# Mutations at a nanobody interface with a LytTR family transcriptional regulator

## The chemical problem

The target is a LytTR family transcriptional regulator from Coprobacillaceae, possibly only one domain of it; proteins of this family typically bind DNA to control bacterial genes. The site asks two things of a binder at once. Greasy isoleucine and leucine side chains on its helices need nonpolar partners, while aspartates, lysines and histidines close by need partners of suitable charge or polarity. The binder is a nanobody, a single antibody domain that makes contact mainly through three loops, CDR1 to CDR3. Structures and outcomes alike are a prediction model's reading of the interface, not laboratory measurements.

Target sequence: MIKISFKCSESISEQIKKYLKNNPYIEYVDENQLDSQSVIIILINTIEDLHRAINLKGKYHSDMICVVDDETYMFDLLDIKPVLFMKNPCTEDDLSQMFDFFEMKNNNLDYYIEFKTSYSHIRLCAKTIMYIESYGHNLVVHSEQASFVVREKLSDAFFKLQPYGFIQTHKSFVVNKSFIYKKTSHEIILNDSTQIPIGKTFKKLLKI

Starting nanobody sequence: EVQLVESGGGLVQAGGSLRLSCVASGITIRNNIMAWYRQPPGNERDWVATIIGVDPGYADSVKGRFTVSRDNAKNTLYLQMNSLEPEDTATYYCWDAKGDIWGQGTLVTVSS

Folding the sequences together gives this model.
């Protein structure tokens, strides 16, 4: 779960919540639940707001998205390395970039997914999984460093992985979006040049 | 090697004064955002003061009693603490925001 805390007006926070409402990996929290994996969305209008942003960065080490009226404090804010600047009021382009950041952050979090094997279970970090293919009564889970044979249905594996940026491209394939280099009308090509088919019925879902 | 080293902590009676120093090595703190934090015994680390360029900011609990300053020639951040109270008892840390670097801390104990 990505924890988000707002230090901004209700109009800004409600706009952002509406934009993110279909993202199951997001949780809105109060300041006392923040940590270094959390995200703070803060409005910077005054020197007092700048001091508050610095205070929060030093205390929690969270990623910061800074909403600004203008350039006045942007130079100073660079010292705390905000991941994104957004205008007040937030534009569609700002919201789109924010969404892309949250998708990337979710793909980089260490979420461990448990899979059943013949005699036990294995735990794999979701971000290391490139794709899963169905093979007989088993799945082959292809990670960056190794492949694992697990005893699960593809639908059950997809259900567990869907919150972490996985898509189904074929009746026999589930792919991690973070490893996609490009797609064509017939296939997904991963960063390592692996070719994964797109099923006819899945083309409409992927808008190809 | 980059470090921040705090000094100047100690035991002081209520109403007294101390000046903390934070000497930077391996980096130049000139014009960096610098801050002081404190951790009371058994409690979380709390913000005390920040300096942005020449503009200081203070927590409400220390405003008017504490002064943050910097000497660029000595590459040193200071915290002047006046009218100390038992509630000011804590380990004090300096922080360089740009490098995300913390000192080891210096203990301040204020007795009643």
């Amino acid at each position: 779960m990505i924890k988000i805390s707002f230090k901004c007006s209700e109009s800004i926070s409600e706009q952002i919540k509406k934009y993110l409402k279909n993202n199951p990996y997001i949780e809105y929290v109060d300041e006392n639940q923040l940590d270094s994996q959390s995200v703070i969305i803060i409005l910077i209008n005054t020197i007092e707001d700048l001091h508050r942003a610095i205070n929060l960065k030093g205390k929690y080490h969270s990623d910061m998205i800074c909403v600004v009226d203008d350039e006045t404090y942007m130079f100073d804010l660079l010292d705390i390395k905000p991941v994104l600047f957004m205008k007040n009021p937030c534009t569609e382009d700002d919201l789109s970039q924010m969404f892309d950041f949250f998708e990337m952050k979710n793909n980089n979090l260490d979420y461990y997914i448990e899979f059943k094997t013949s005699y036990s279970h294995i735990r794999l970090c979701a971000k290391t999984i490139m794709y899963i293919e169905s093979y007989g009564h088993n799945l082959v889970v292809h990670s960056e460093q190794a492949s694992f044979v697990v005893r699960e249905k593809l639908s059950d594996a997809f259900f567990k992985l869907q919150p972490y940026g996985f898509i189904q491209t074929h009746k026999s394939f589930v792919v991690n979006k973070s490893f996609i280099y490009k797609k064509t009308s017939h296939e997904i090509i991963l960063n390592d040049s692996t070719q994964i088919p797109i099923g006819k019925t899945f083309k409409k879902l992927l808008k190809i | 090697e980059v470090q921040l080293v705090e000094s100047g902590g100690g035991l002081v009676q209520a109403g007294g004064s101390l000046r903390l120093s934070c000497v930077a090595s391996g980096i130049t703190i000139r014009n960096n955002i610098m801050a002081w934090y404190r951790q009371p015994p058994g409690n979380e680390r709390d913000w005390v003061a920040t300096i942005i360029g020449v503009d200081p900011g203070y927590a409400d609990s220390v405003k008017g009693r504490f002064t943050v300053s910097r000497d660029n020639a000595k590459n040193t951040l200071y915290l002047q603490m006046n009218s100390l109270e038992p509630e000011d008892t804590a380990t004090y840390y300096c922080w360089d925001a740009k490098g995300d670097i913390w000192g080891q801390g210096t203990l301040v104990t204020v007795s009643s």

Numbering is sequential along each chain, not an antibody scheme. In the starting model, binder Ile33 (CDR1) and Thr50 and Ile52 (CDR2) cover a nonpolar patch around the target's Leu50 and Ile54. Binder Asp55 (CDR2) hydrogen-bonds to the target's His51. In CDR3, Trp95 lies against the target's Ile54, Lys57 and Gly58, while Lys98 sits by the target's Asp79. From the framework, Tyr37 and Asp46 add a hydrogen bond to the target's backbone and a salt bridge to its Lys59. Each candidate below is compared with the working design, the best one so far.

## Lysine in place of Thr50, with isoleucine in place of Ala97

This candidate ranks far worse in the predictions, and the working design stays as it is. Thr50 in CDR2 rests on the target's His51 and Ile54, and Ala97 in CDR3 only grazes the target's Asp79, Ile80 and Lys81. With both mutations, the model no longer settles on a reliable placement of the nanobody. A plausible reason is that lysine brings a long, charged chain to a nonpolar spot beside Ile54, though the pair does not show which mutation does the harm.

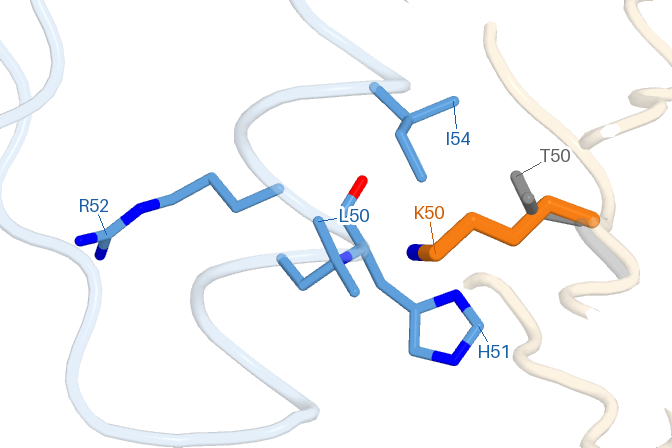
Lysine in place of Thr50, laid onto the earlier pose, near the target's Leu50, His51, Arg52 and Ile54; the old side chain is gray, the new one orange and the target's residues blue. Dashes in these pictures mark polar contacts in a single prediction; the description keeps to bonds found in a majority of the models.

## Valine in place of Ile33, with leucine in place of Ala97

The predicted effect of this pair is neutral, so the working design is kept. Ile33 in CDR1 packs against the target's Ile54 and Asp79, and its backbone hydrogen-bonds to Asp79. Valine keeps only the Ile54 contact. Leu97 meanwhile gains firm contact with the target's Asp79 and Ile80, and Trp95 loses its contact with Ile54. Gains at one position may be offsetting losses at another, but the pair cannot prove it.

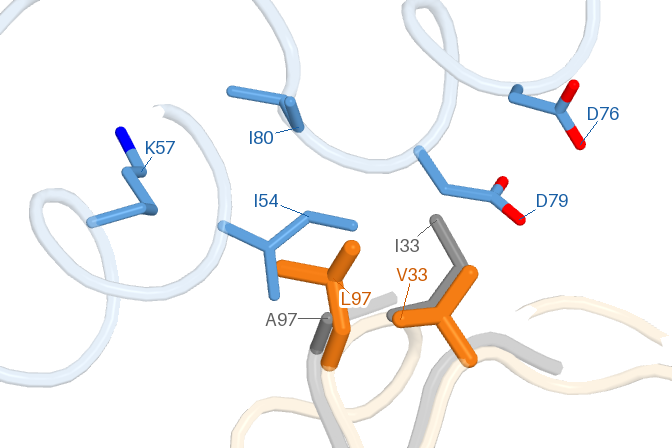
Valine in place of Ile33 and leucine in place of Ala97, near the target's Ile54, Lys57, Asp76, Asp79 and Ile80.

## Asparagine in place of Asp55

Predicted affinity decreases, and the working design is unchanged. Asp55 in CDR2 lies against the target's Ile47 and hydrogen-bonds to its His51. Once asparagine replaces it, the model finds no trustworthy pose. The two side chains are nearly the same size, so the likely cause is the lost negative charge, which suits a histidine neighbor.

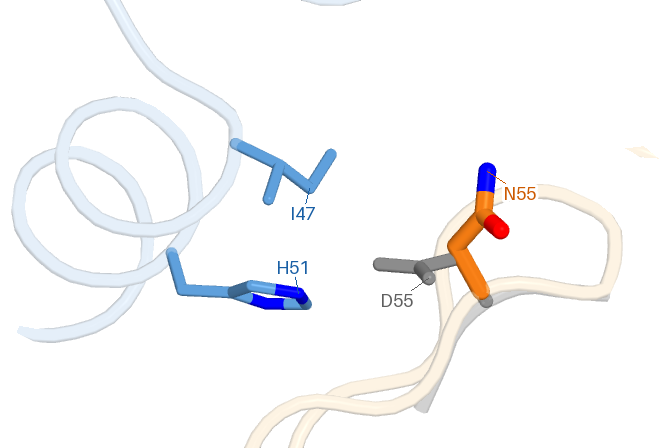
Asparagine in place of Asp55, near the target's Ile47 and His51.

## Isoleucine in place of Pro56

In the predictions, this candidate ranks level with the working design, which therefore stays. Pro56, in CDR2, only skims the target's His51, and isoleucine does the same. With so little contact before or after, the side chain probably has little to gain or lose here.

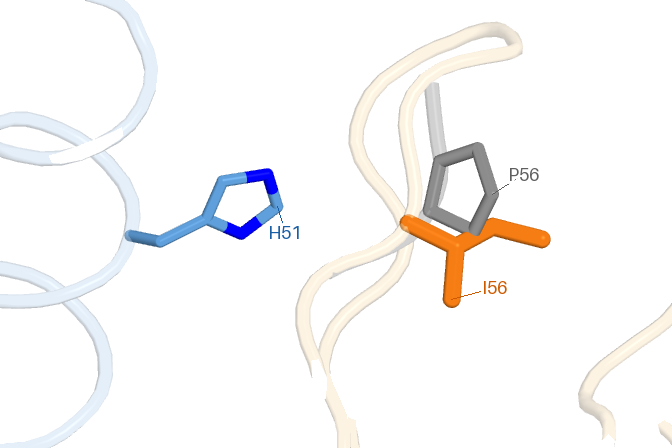
Isoleucine in place of Pro56, near the target's His51.

## Valine in place of Ala97

The predicted effect is positive and large, and this candidate becomes the working design. Ala97 in CDR3 reaches the target's Asp79, Ile80 and Lys81 only loosely; Val97 packs properly against Asp79 and Ile80. Elsewhere, binder Ile52 gains contact with the target's Ile47, while Trp95 gives up Ile54. The larger nonpolar side chain probably fills space that alanine leaves open beside Ile80.

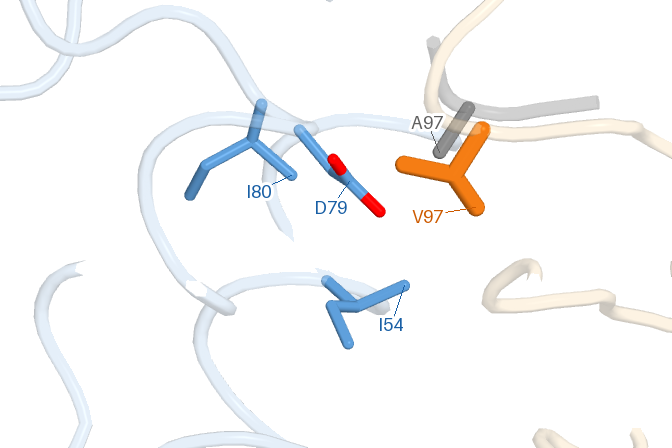
Valine in place of Ala97, near the target's Ile54, Asp79 and Ile80.

## Threonine in place of Val97, with arginine in place of Lys98

This pair ranks worse by prediction, and the working design with Val97 is retained. Thr97 exchanges the packing on the target's Asp79 and Ile80 for a hydrogen bond to Asp79. Arg98 keeps the contacts of Lys98, including the backbone hydrogen bond to the target's Lys81, and adds a salt bridge with Asp79. The added polar contacts evidently do not make up for what is lost; the missing nonpolar contact with Ile80 is a reasonable suspect, though the two mutations are not separated.

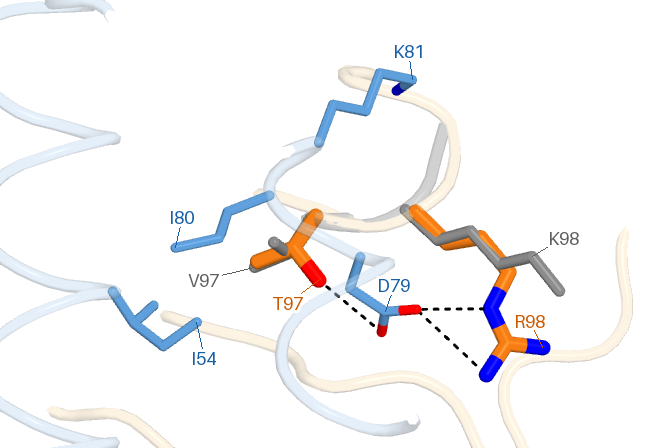
Threonine in place of Val97 and arginine in place of Lys98, near the target's Ile54, Asp79, Ile80 and Lys81.

## Methionine in place of Ile52

Predicted affinity decreases sharply, so the working design does not change. Ile52 sits in CDR2 at the heart of the nonpolar patch, against the target's Ile47, Leu50, His51 and Ile54. Met52 touches all four as well. The one modelled loss is the hydrogen bond between binder Asp55 and the target's His51, which may contribute but hardly seems enough to explain so large a drop.

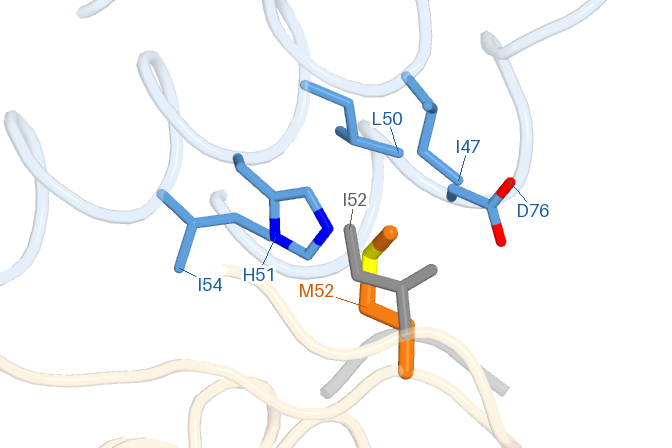
Methionine in place of Ile52, near the target's Ile47, Leu50, His51, Ile54 and Asp76.

## Serine in place of Pro56

No real change in predicted affinity follows from this mutation, and the working design stands. Serine, like Pro56, makes only glancing contact with the target's His51. Binder Ile52 loses its contact with the target's Ile47, apparently at no net cost. The result fits a position at the margin of the interface, where polarity matters little.

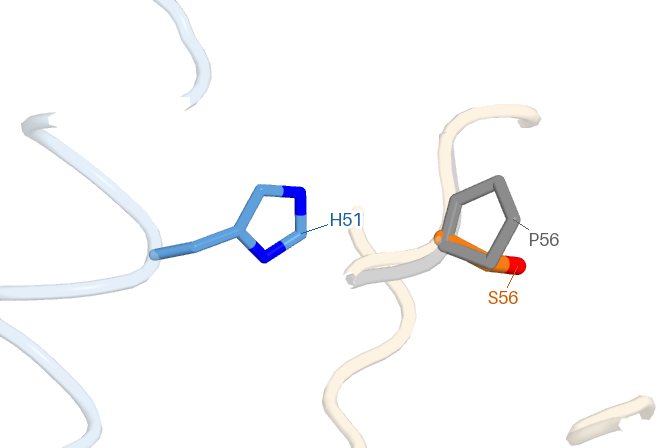
Serine in place of Pro56, near the target's His51.

## Lysine in place of Arg30, with isoleucine in place of Pro56

This candidate ranks better in the predictions and becomes the working design, now carrying Lys30 and Ile56 along with Val97. The contacts do not explain the gain. Residue 30, in CDR1, has no steady contact with the target as arginine or as lysine, and residue 56 still only brushes the target's His51. Isoleucine at 56 is neutral when tried alone before Val97 is present, but that does not settle which mutation helps here.

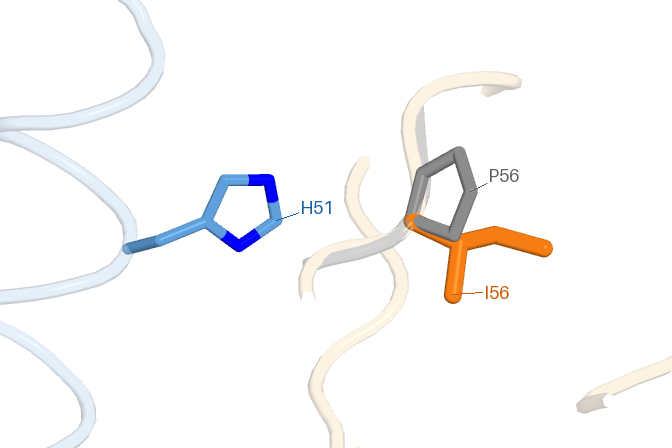
Isoleucine in place of Pro56, near the target's His51.

## Leucine in place of Ile56, with glutamine in place of Lys98

The predicted effect is negative, and the working design keeps Ile56 and Lys98. Leu56 has the same slight contact with the target's His51 as Ile56. Gln98 still lies against the target's Asp79, and its backbone still hydrogen-bonds to Lys81. What glutamine lacks is the positive charge of lysine, a likely loss beside an aspartate, although the leucine may share the blame.

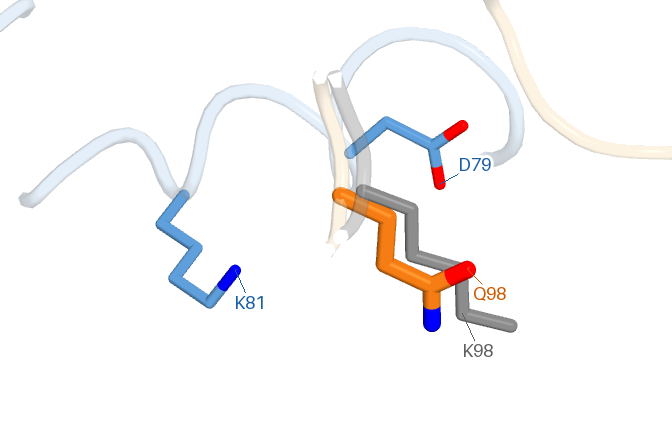
Glutamine in place of Lys98, near the target's Asp79 and Lys81.

## Alanine in place of Ile33, with isoleucine in place of Gly57

By prediction this candidate ranks far worse, leaving the working design in place. Ile33 now packs against the target's Ile54, Asp76 and Asp79; Ala33 has only faint contact with Ile54 and Asp79. Ile57, in CDR2, gains packing on the target's Glu48 and His51, where Gly57 has almost none. Trp95 and Val97 both pick up Ile54, but Tyr37 loses its hydrogen bond to that residue's backbone and Ile52 loses Ile47. Alanine is probably too small to cover the patch, though the bulkier residue 57 could also disturb the fit.

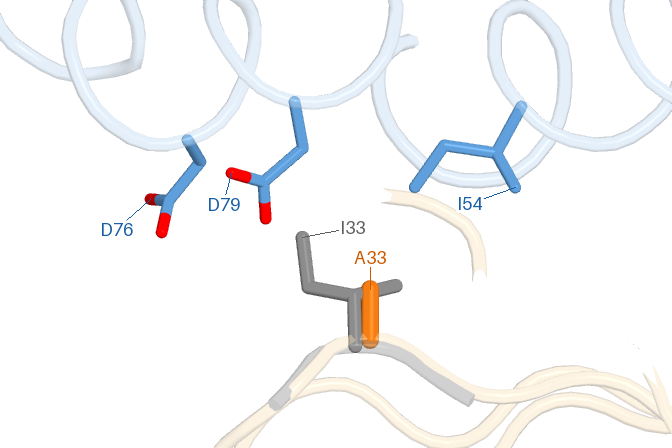
Alanine in place of Ile33, near the target's Ile54, Asp76 and Asp79.

## Glycine in place of Thr50, with glycine in place of Lys98

Predicted affinity decreases, and the working design is kept. The nanobody also takes up a different pose. Thr50 loses its packing on the target's His51 and Ile54, leaving Gly50 with a weak touch on Phe75. Gly98 loses the contact with Asp79 and only grazes Lys81, Pro82 and Val83. Removing two side chains probably leaves too little to hold the original arrangement, and the shares of the two cannot be told apart.

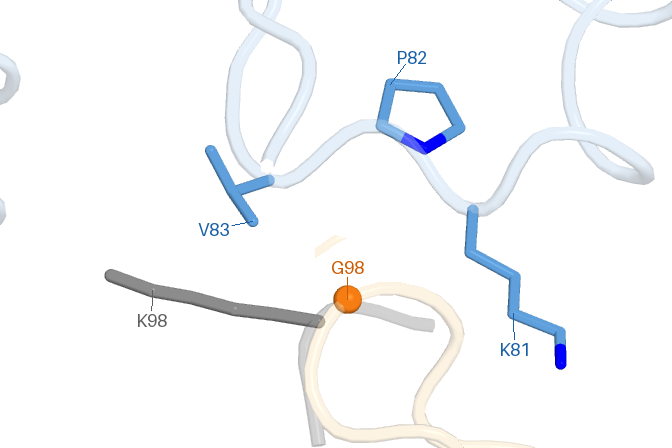
Glycine in place of Lys98, with the old binder laid onto the new pose, near the target's Lys81, Pro82 and Val83.

## Leucine in place of Ile52, with asparagine in place of Gly57

The predicted effect is strongly negative; the working design is unchanged. Of the four target residues that Ile52 covers, Leu52 keeps only Leu50, losing Ile47, His51 and Ile54. Asn57 gains packing on His51. Around them, Ile33 loses Asp76, Thr50 loses Ile54, and Tyr37 loses its hydrogen bond to the backbone of Ile54. Leucine is as greasy as isoleucine but shaped differently, so shape may matter at 52, with the caveat that Asn57 changes at the same time.

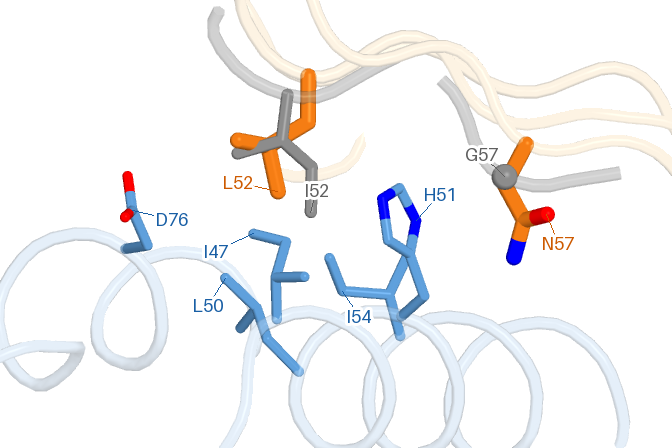
Leucine in place of Ile52 and asparagine in place of Gly57, near the target's Ile47, Leu50, His51, Ile54 and Asp76.

## Valine in place of Ile33

Tested alone, this mutation ranks worse in the predictions, and Ile33 remains in the working design. Isoleucine packs against the target's Ile54, Asp76 and Asp79, whereas Val33 only lightly meets Ile54 and Asp79. Valine is one carbon shorter, and that missing reach is the probable reason.

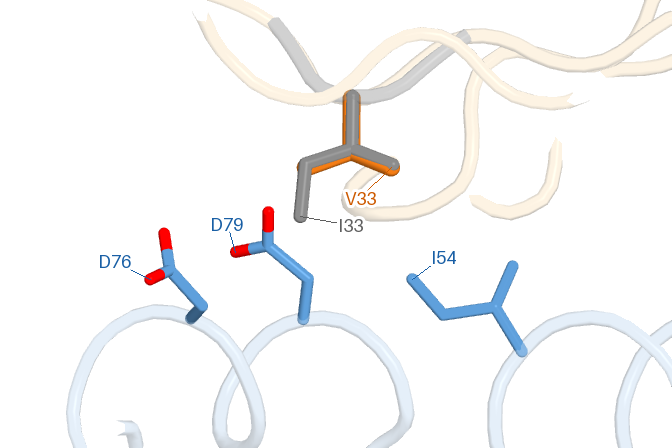
Valine in place of Ile33, near the target's Ile54, Asp76 and Asp79.

## Glutamic acid in place of Ile33

Predicted affinity falls steeply, and the working design holds. Glu33 still packs against the same three target residues, Ile54, Asp76 and Asp79. Its negative charge, however, now lies close to two aspartates, and repulsion between like charges is the likely cause.

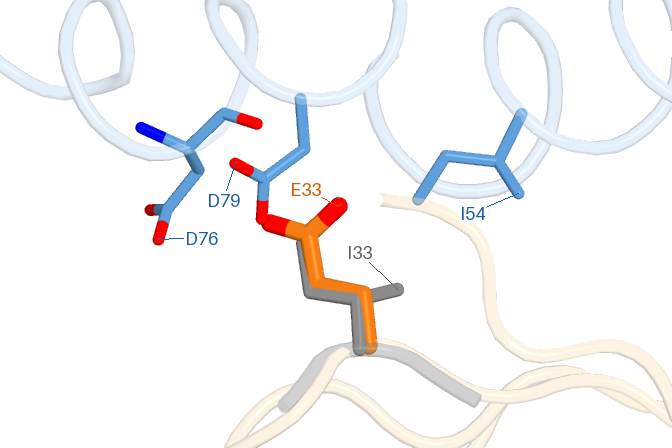
Glutamic acid in place of Ile33, near the target's Ile54, Asp76 and Asp79.

## Serine in place of Thr50

This candidate ranks better by prediction and becomes the working design. Thr50 packs against the target's His51 and Ile54. Ser50 keeps the Ile54 contact and replaces the packing on His51 with a hydrogen bond. A small polar side chain seems to suit this spot, which has a histidine on one side and an isoleucine on the other.

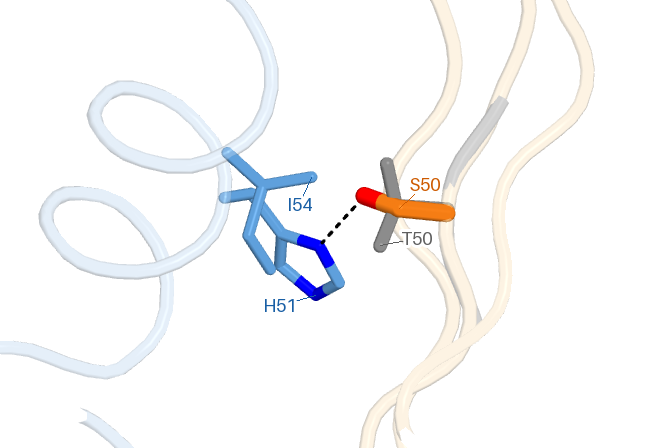
Serine in place of Thr50, near the target's His51 and Ile54.

## The resulting design

The best design overall is this last one, which carries Lys30, Ser50, Ile56 and Val97. It ranks far better than the starting nanobody, and its modelled interface is a confident one, but whether it binds is unknown.

Final nanobody sequence: EVQLVESGGGLVQAGGSLRLSCVASGITIKNNIMAWYRQPPGNERDWVASIIGVDIGYADSVKGRFTVSRDNAKNTLYLQMNSLEPEDTATYYCWDVKGDIWGQGTLVTVSS

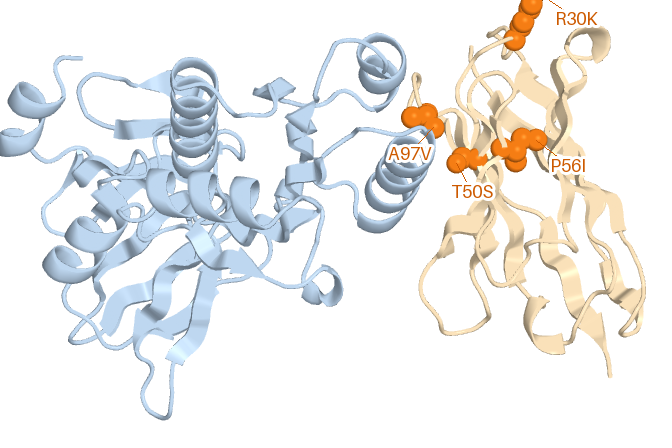
The whole complex, with the target in pale blue, the nanobody in pale orange, and the side chains that differ from the start shown as orange spheres.

## What this target wants from a binder

The predictions favor a nonpolar core flanked by well-placed polar contacts. At binder position 33, isoleucine is preferred: valine alone is worse, glutamic acid is far worse beside the target's Asp76 and Asp79, and alanine fails in a pair. Position 52 also favors isoleucine, since methionine alone costs a great deal and leucine does badly alongside a second mutation. At 97, valine clearly beats alanine against the target's Ile80, while a polar threonine does worse in combination.

Around that core, the predictions favor an aspartate at 55, facing the target's His51, and a small hydroxyl side chain at 50, with serine ahead of threonine. Lysine at 98 looks best beside the target's Asp79, but arginine, glutamine and glycine were each tried there only with a partner mutation. Position 56 tolerates proline, isoleucine or serine, so it offers little leverage by itself. Glycine at 57 is the cautious choice, as both replacements appear in poor pairs.

What to avoid, then, is negative charge near the target's Asp76 and Asp79, shortened side chains at 33, and polar contacts bought at the expense of nonpolar packing at 97. Tyr37, Asp46, Trp47, Trp95 and Trp102 also support the modelled interface, but none was varied, so their importance is inferred from contacts alone.